# Fitting a helical minibinder to a DUF732 protein

Our starting design is a 93-residue minibinder that rests its second and third helices against the target, a DUF732 domain-containing protein from Mycobacteriaceae.

Target sequence: MITHLNRLLATCGLASIGLIAAAPAQADQYDFVADLDSNGVLYSSILDVIDQGKMACRLMRSGAGVPAALNFVSRGGYSDFETGIIVADASIYMCPDTQPVVRAFLHPAGNGNTST

Starting binder: NLLEKIEEAVEKIQERLAKKFPGLSARTKEYVSDIASLMGYVMAESLKENAEEDEDEEEEMEKLLEEFEMMLVRIYERFEKREKKEKEEEEKQ

Predicted structure:
Amino acid sequence: MITHLNRLLATCGLASIGLIAAAPAQADQYDFVADLDSNGVLYSSILDVIDQGKMACRLMRSGAGVPAALNFVSRGGYSDFETGIIVADASIYMCPDTQPVVRAFLHPAGNGNTST
Amino acid sequence: NLLEKIEEAVEKIQERLAKKFPGLSARTKEYVSDIASLMGYVMAESLKENAEEDEDEEEEMEKLLEEFEMMLVRIYERFEKREKKEKEEEEKQ
């Protein structure tokens, strides 16, 4: 009966689990802003964009979902593309515990593409 | 319909660009994929709202997809530069 798990383990072996050491809270805000700068996001205030990222994190953690985070950030005067970048970078750098929420939103179970 | 065309186009652009940057780590590819997918989602929602008012939706979609691809190329290039810098710092250790 254990032989069935060997096939699953071979598939899971390609999805290596990376342990990410938690950085101090100030470092995550700097990484977030640095990536926004690198991706060409134009914010008028560094403090405002950090607060917007923090609120996006709160919304995603609270179960309000990714659309609520996007709607909130969009009111900060960003383009559609910038809004998406801000929420994604917040999830990546400020609240990585929300990455499963973002990915589940982007890849709902109705995809149906699991064979070979 | 328009939303299905946008989703398909975004996926094709992401697949094409990922192949152009094969040296990126899997982690970086995941980050760029999340960024690109949220960018595409917000674009699709904006077009959905405008499609109720505007007959030129395919022309607007094509313009936005061109902008999406241009921005995504720059995002890939910037992550590639960051990874190169990180590798250089590790080698100096």

Every structure and binding effect we discuss is computed, not measured.

On binder helix 2, I35, L38, M39, Y41 and V42 cover a largely nonpolar surface that includes target L70, I85, A88 and I92, while E30 and D34 form salt bridges with target R103. Helix 3 runs from target F81 to a polar patch at target D35, S38 and N39. Substitutions are always in the binder, and each mutant is built on and compared with the current lead, initially this design.

## 1. R27->Y/E30->W

R27->Y/E30->W ranks far worse. Binder position 27 has no steady contact either way. W30 lies against target R103 but cannot form the salt bridge, and binder L38 and R78 lose contacts too, so the cost may extend beyond one charge pair.

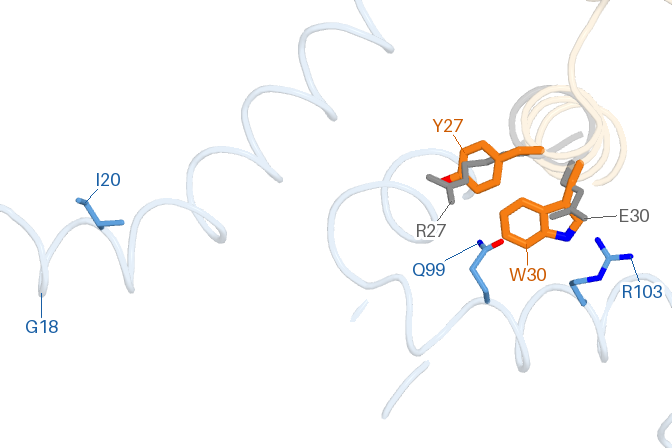
E30->W and R27->Y near target Q99 and R103, with old side chains gray, new ones orange and target residues blue. Here and below, any dashes link polar atoms that lie close in one sampled model; the text goes by what most predictions agree on, which may be fewer bonds.

## 2. E30->Y/S46->K/E67->D/F68->L

E30->Y/S46->K/E67->D/F68->L is computed to be strongly unfavorable. Binder E30, S46 and F68 normally engage target R103, D80 and F81, respectively. The mutant cannot be placed reliably, so we cannot say which loss matters.

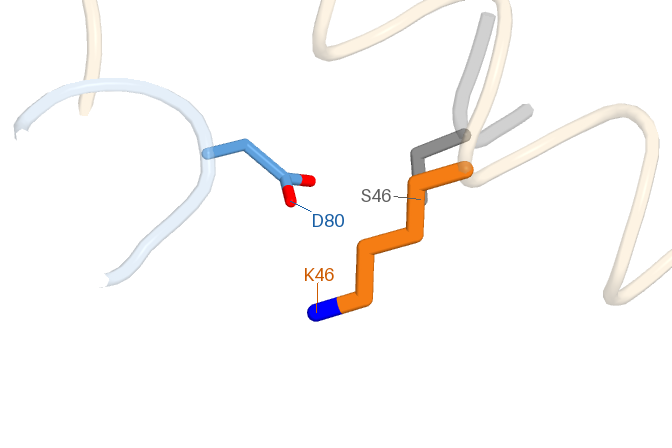
S46->K beside target D80.

## 3. L38->R/F68->I/I75->K/R78->Q

L38->R/F68->I/I75->K/R78->Q is predicted to diminish binding sharply, and no dependable pose emerges. Binder L38 nestles among target G84, V87, A88, V102 and F105. Burying arginine's charge there is plausibly costly, though the helix 3 substitutions may contribute.

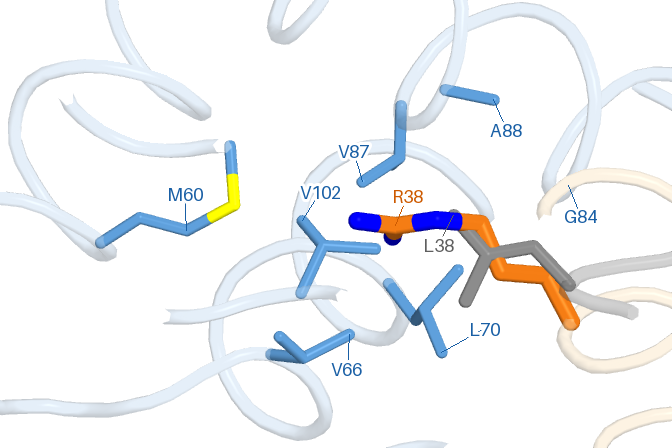
L38->R, laid onto the lead's pose, among target G84, V87, A88 and V102.

## 4. I35->E/L38->E/Y41->F/E67->D

By the score, I35->E/L38->E/Y41->F/E67->D is far inferior. Its placement is uncertain, but in the lead, binder I35 touches target I85, A88 and I92, next to the patch under binder L38. Glutamates there would probably shed water with little compensation.

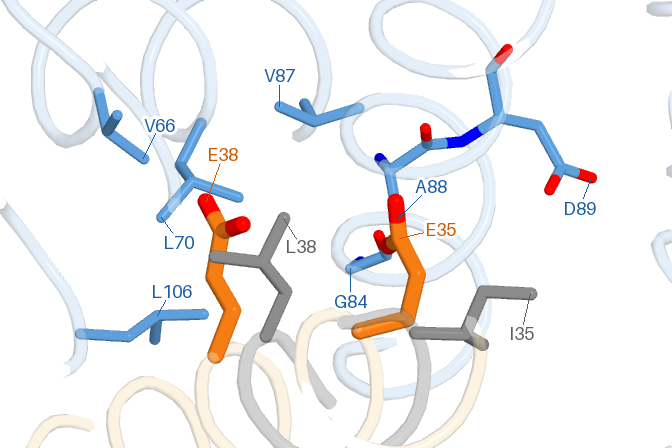
L38->E and I35->E, laid onto the lead's pose, near target V87, A88 and D89.

## 5. D34->L/R82->K

D34->L/R82->K is predicted to boost binding. Binder position 34 trades its salt bridge with target R103 for packing against target I92 and V102. Binder K82 only grazes target Y93, giving up arginine's hydrogen bond there and its salt bridge with target D35. Binder L38 also loses target F105. The new nonpolar packing may outweigh these losses, although neither substitution is tested alone. Both carry forward into the current lead.

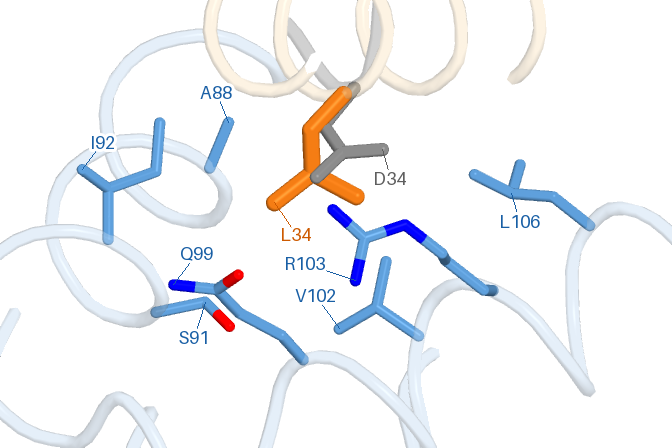
D34->L with target I92, V102 and R103.

## 6. Y41->E/V42->I

Y41->E/V42->I ranks much worse. Binder position 41 keeps target F105 but loses L70, while binder I42 retains valine's contacts and adds target T83. Despite gains elsewhere, replacing an aromatic ring with a charge on this greasy surface seems the likelier problem.

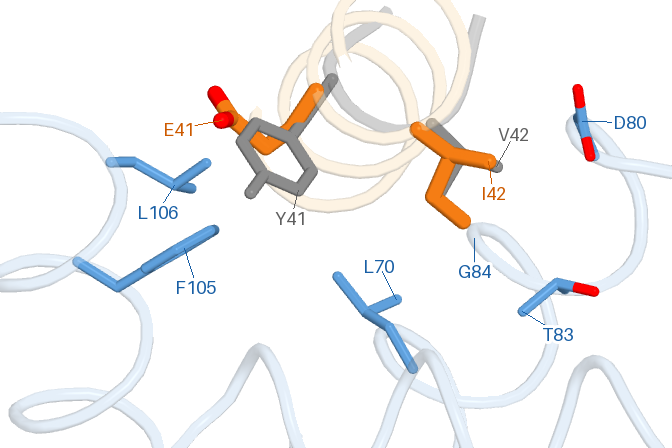
V42->I and Y41->E with target L70, D80, T83 and F105.

## 7. E30->H/L38->M/M71->K/R78->N

E30->H/L38->M/M71->K/R78->N is computed to be favorable. Binder H30 replaces the salt bridge to target R103 with packing, and hydrogen-bonds to target Q99. Flexible binder M38 reaches target V66 and L70 while leaving V87 and V102.

On helix 3, K71 still lies against target F81. Binder N78 keeps the hydrogen bond to the backbone of target S38 and adds one to target N39, which binder R74 now touches. The extra hydrogen bonds may help, but credit belongs to the whole set, which joins the current lead.

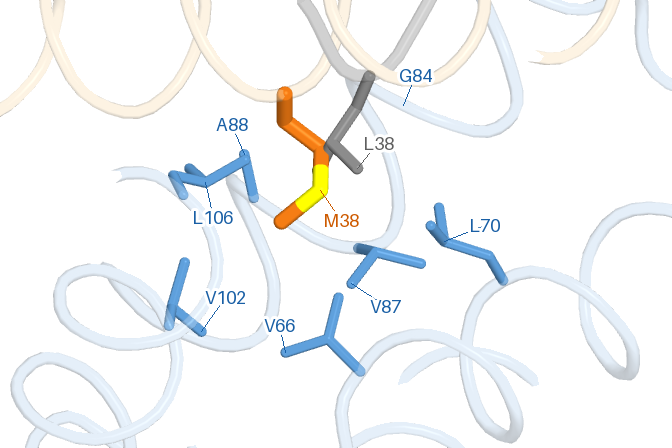
L38->M among target V66, L70, V87 and V102.

## 8. H30->W/M38->E

With H30->W/M38->E, predicted binding diminishes greatly, and the complex has no trustworthy pose. The mutant removes the histidine that bonds to target Q99 and again puts charge at binder position 38, where a nonpolar surface probably tolerates it poorly.

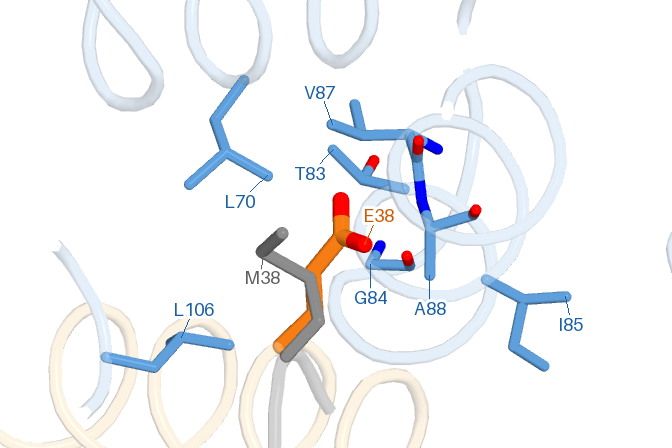
M38->E, laid onto the lead's pose, near target L70, G84, A88 and L106.

## 9. F68->Y/R74->N/I75->M/F79->M

F68->Y/R74->N/I75->M/F79->M is markedly inferior by the score. In the lead, these positions reach target F81, S38 and N39, yet none of the replacements holds a steady contact. Helix 2 loses contacts with target Q99 and L106 too, suggesting that loosening one helix unsettles the other.

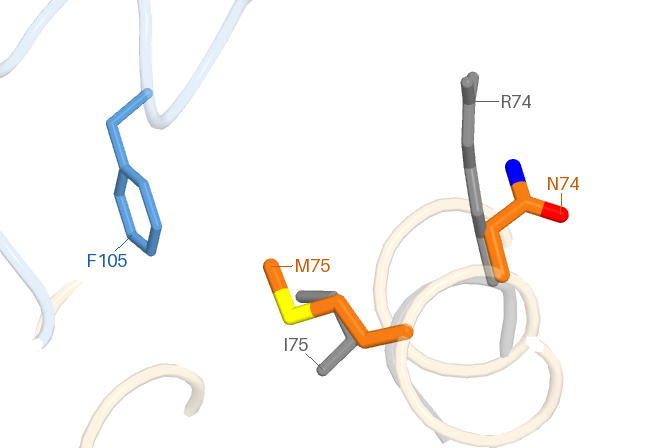
R74->N and I75->M with target F105, the old binder laid onto the new pose.

## 10. R74->K/F79->V

R74->K/F79->V ranks far worse. Binder K74 preserves the charge but loses arginine's contacts with target S38 and N39, and the pose shifts. Since binder F79 only brushes the target to begin with, arginine's hydrogen-bonding head is the more plausible loss.

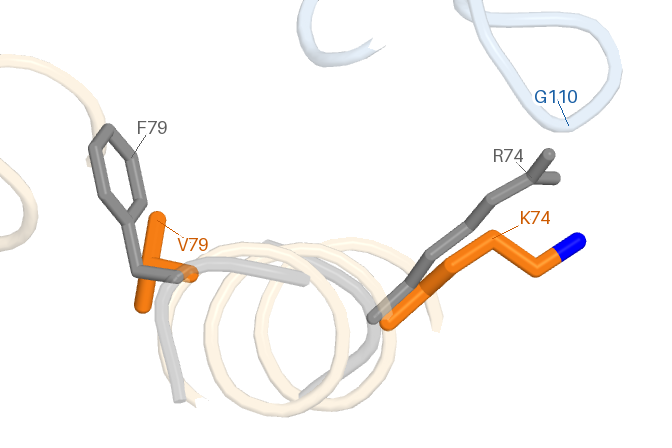
R74->K and F79->V with target G110, the old binder laid onto the new pose.

## 11. M38->L/V42->A

M38->L/V42->A ranks about level, so the current lead stays. Binder L38 exchanges target V66, L70 and L106 for V87 and V102, while the smaller A42 keeps only target D80. This surface apparently accepts alternative nonpolar arrangements.

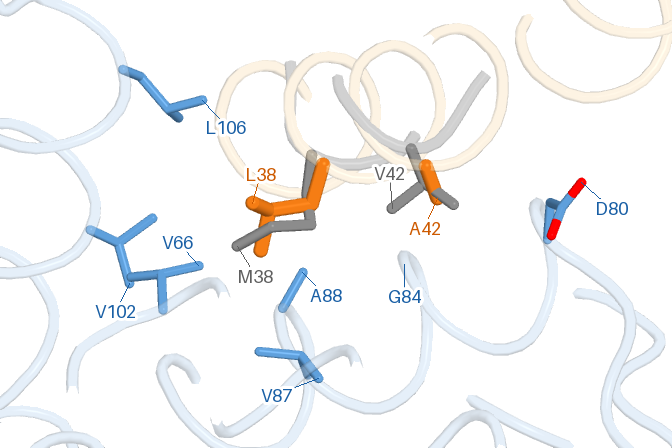
M38->L and V42->A with target D80, V87, A88 and V102.

## 12. R74->N/I75->T

R74->N/I75->T is computed to be highly unfavorable. Binder N74 still bonds to the backbone of target S38. Binder T75 gains a hydrogen bond to target N39 as binder N78 loses its own. Neither new residue packs against N39, which may matter, but the contacts do not fully explain so large a drop.

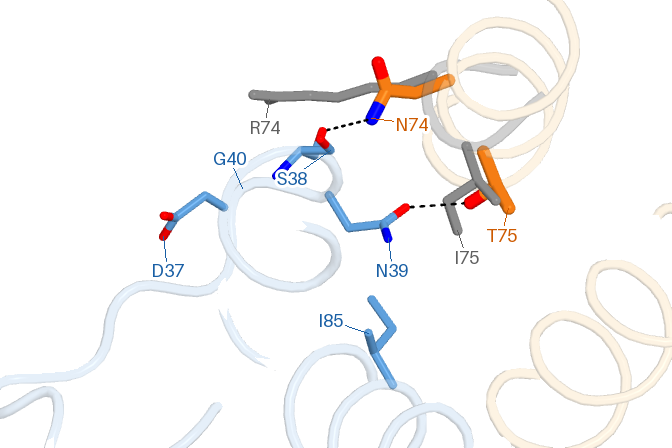
R74->N and I75->T beside target S38 and N39.

## 13. F68->T/N78->T

F68->T/N78->T is predicted to diminish binding substantially. The threonines keep neither the packing against target F81 nor the hydrogen bonds to target S38 and N39, and the binder sits differently. They may be too short to anchor helix 3.

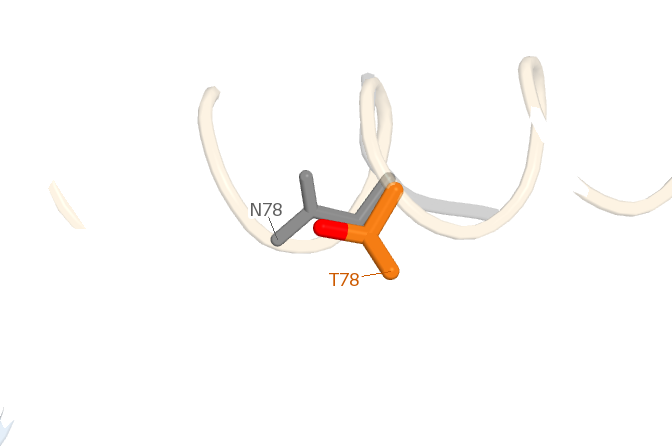
N78->T, the old binder laid onto the new pose, with no target residue near enough to draw.

## 14. I35->N/M38->V

I35->N/M38->V ranks worse. Polar binder N35 keeps target A88 but loses I92, and the shorter V38 no longer reaches target V66 or L106. Thinner nonpolar coverage is a reasonable explanation.

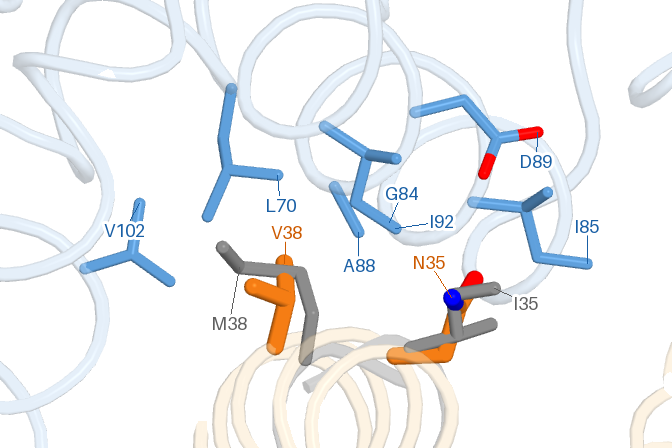
M38->V and I35->N with target L70, G84, A88 and I92.

## 15. L64->K/F68->N

By the score, L64->K/F68->N is greatly inferior. Both positions move beyond merely touching target F81: binder K64 forms a salt bridge with target D80, and N68 a hydrogen bond. But the pose shifts, and binder I35 leaves target A88 and I92. New polar contacts, including those from binder Y31, apparently cannot repay the lost packing.

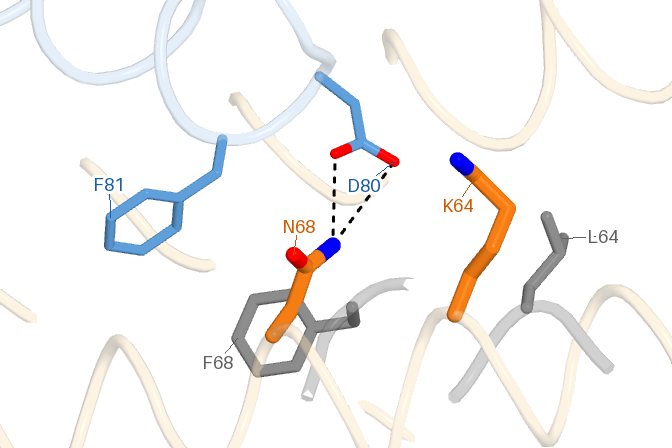
F68->N and L64->K beside target D80 and F81.

## 16. T28->S/K29->M/M38->L/K71->A

T28->S/K29->M/M38->L/K71->A is computed to be roughly neutral and is not kept. Binder positions 28 and 29 remain without steady contacts, L38 again finds target V87 and V102, and A71 scarcely reaches target F81. This suggests that neither M38 nor K71 is essential in the binder.

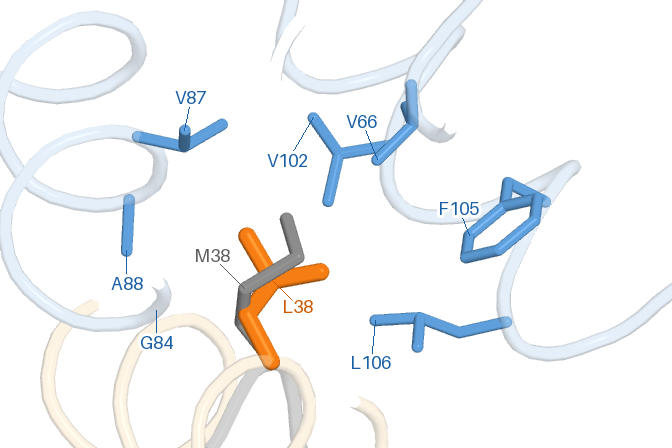
M38->L among target V87, A88, V102 and L106.

## 17. E7->K/Y31->W/E67->S/K82->E

E7->K/Y31->W/E67->S/K82->E ranks much worse. The binder adopts another pose: position 31 leaves target I92 for P67, L70 and F105, K7 on helix 1 meets target F81, and S67 and E82 lack steady contacts. Such a rearrangement prevents us from blaming any one substitution.

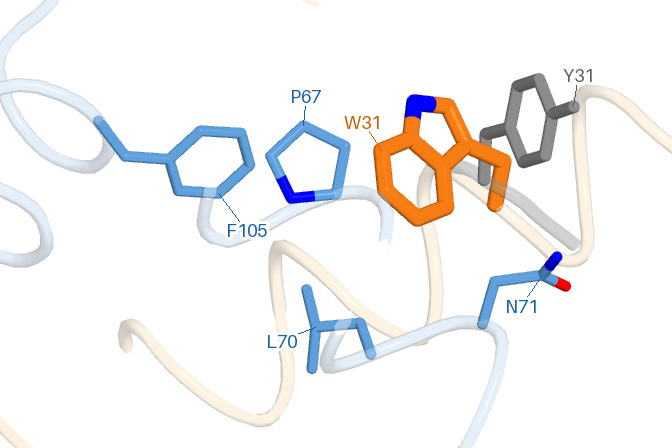
Y31->W with target P67, L70 and F105, the old binder laid onto the new pose.

## What this target wants from a binder

The best design is mutant 7, which ranks better than the start and has a confidently predicted interface. It carries E30->H/D34->L/L38->M/M71->K/R78->N/R82->K.

Final binder: NLLEKIEEAVEKIQERLAKKFPGLSARTKHYVSLIASMMGYVMAESLKENAEEDEDEEEEMEKLLEEFEMKLVRIYENFEKKEKKEKEEEEKQ

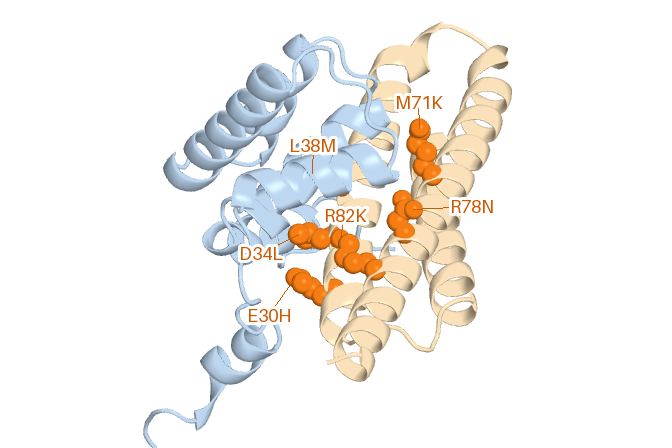
The final complex, with the target pale blue, the binder pale orange and side chains that differ from the start as orange spheres.

The predictions favor a nonpolar face on binder helix 2: Y31, L34 and I35 around target I92, methionine or leucine at 38 over target G84 and A88, and Y41 against target L70 and F105. At the edge, binder H30 offers a hydrogen bond to target Q99.

On helix 3, they favor F68 against target F81, with R74, I75 and N78 combining packing and hydrogen bonds at target S38 and N39. Binder positions 42 and 71 appear more forgiving, each accepting alanine alongside L38.

They disfavor charge at binder positions 35, 38 and 41, shorter replacements for F68 or R74, and polar contacts gained at the expense of central packing. Because every mutant combines substitutions, these preferences for individual positions remain inferences.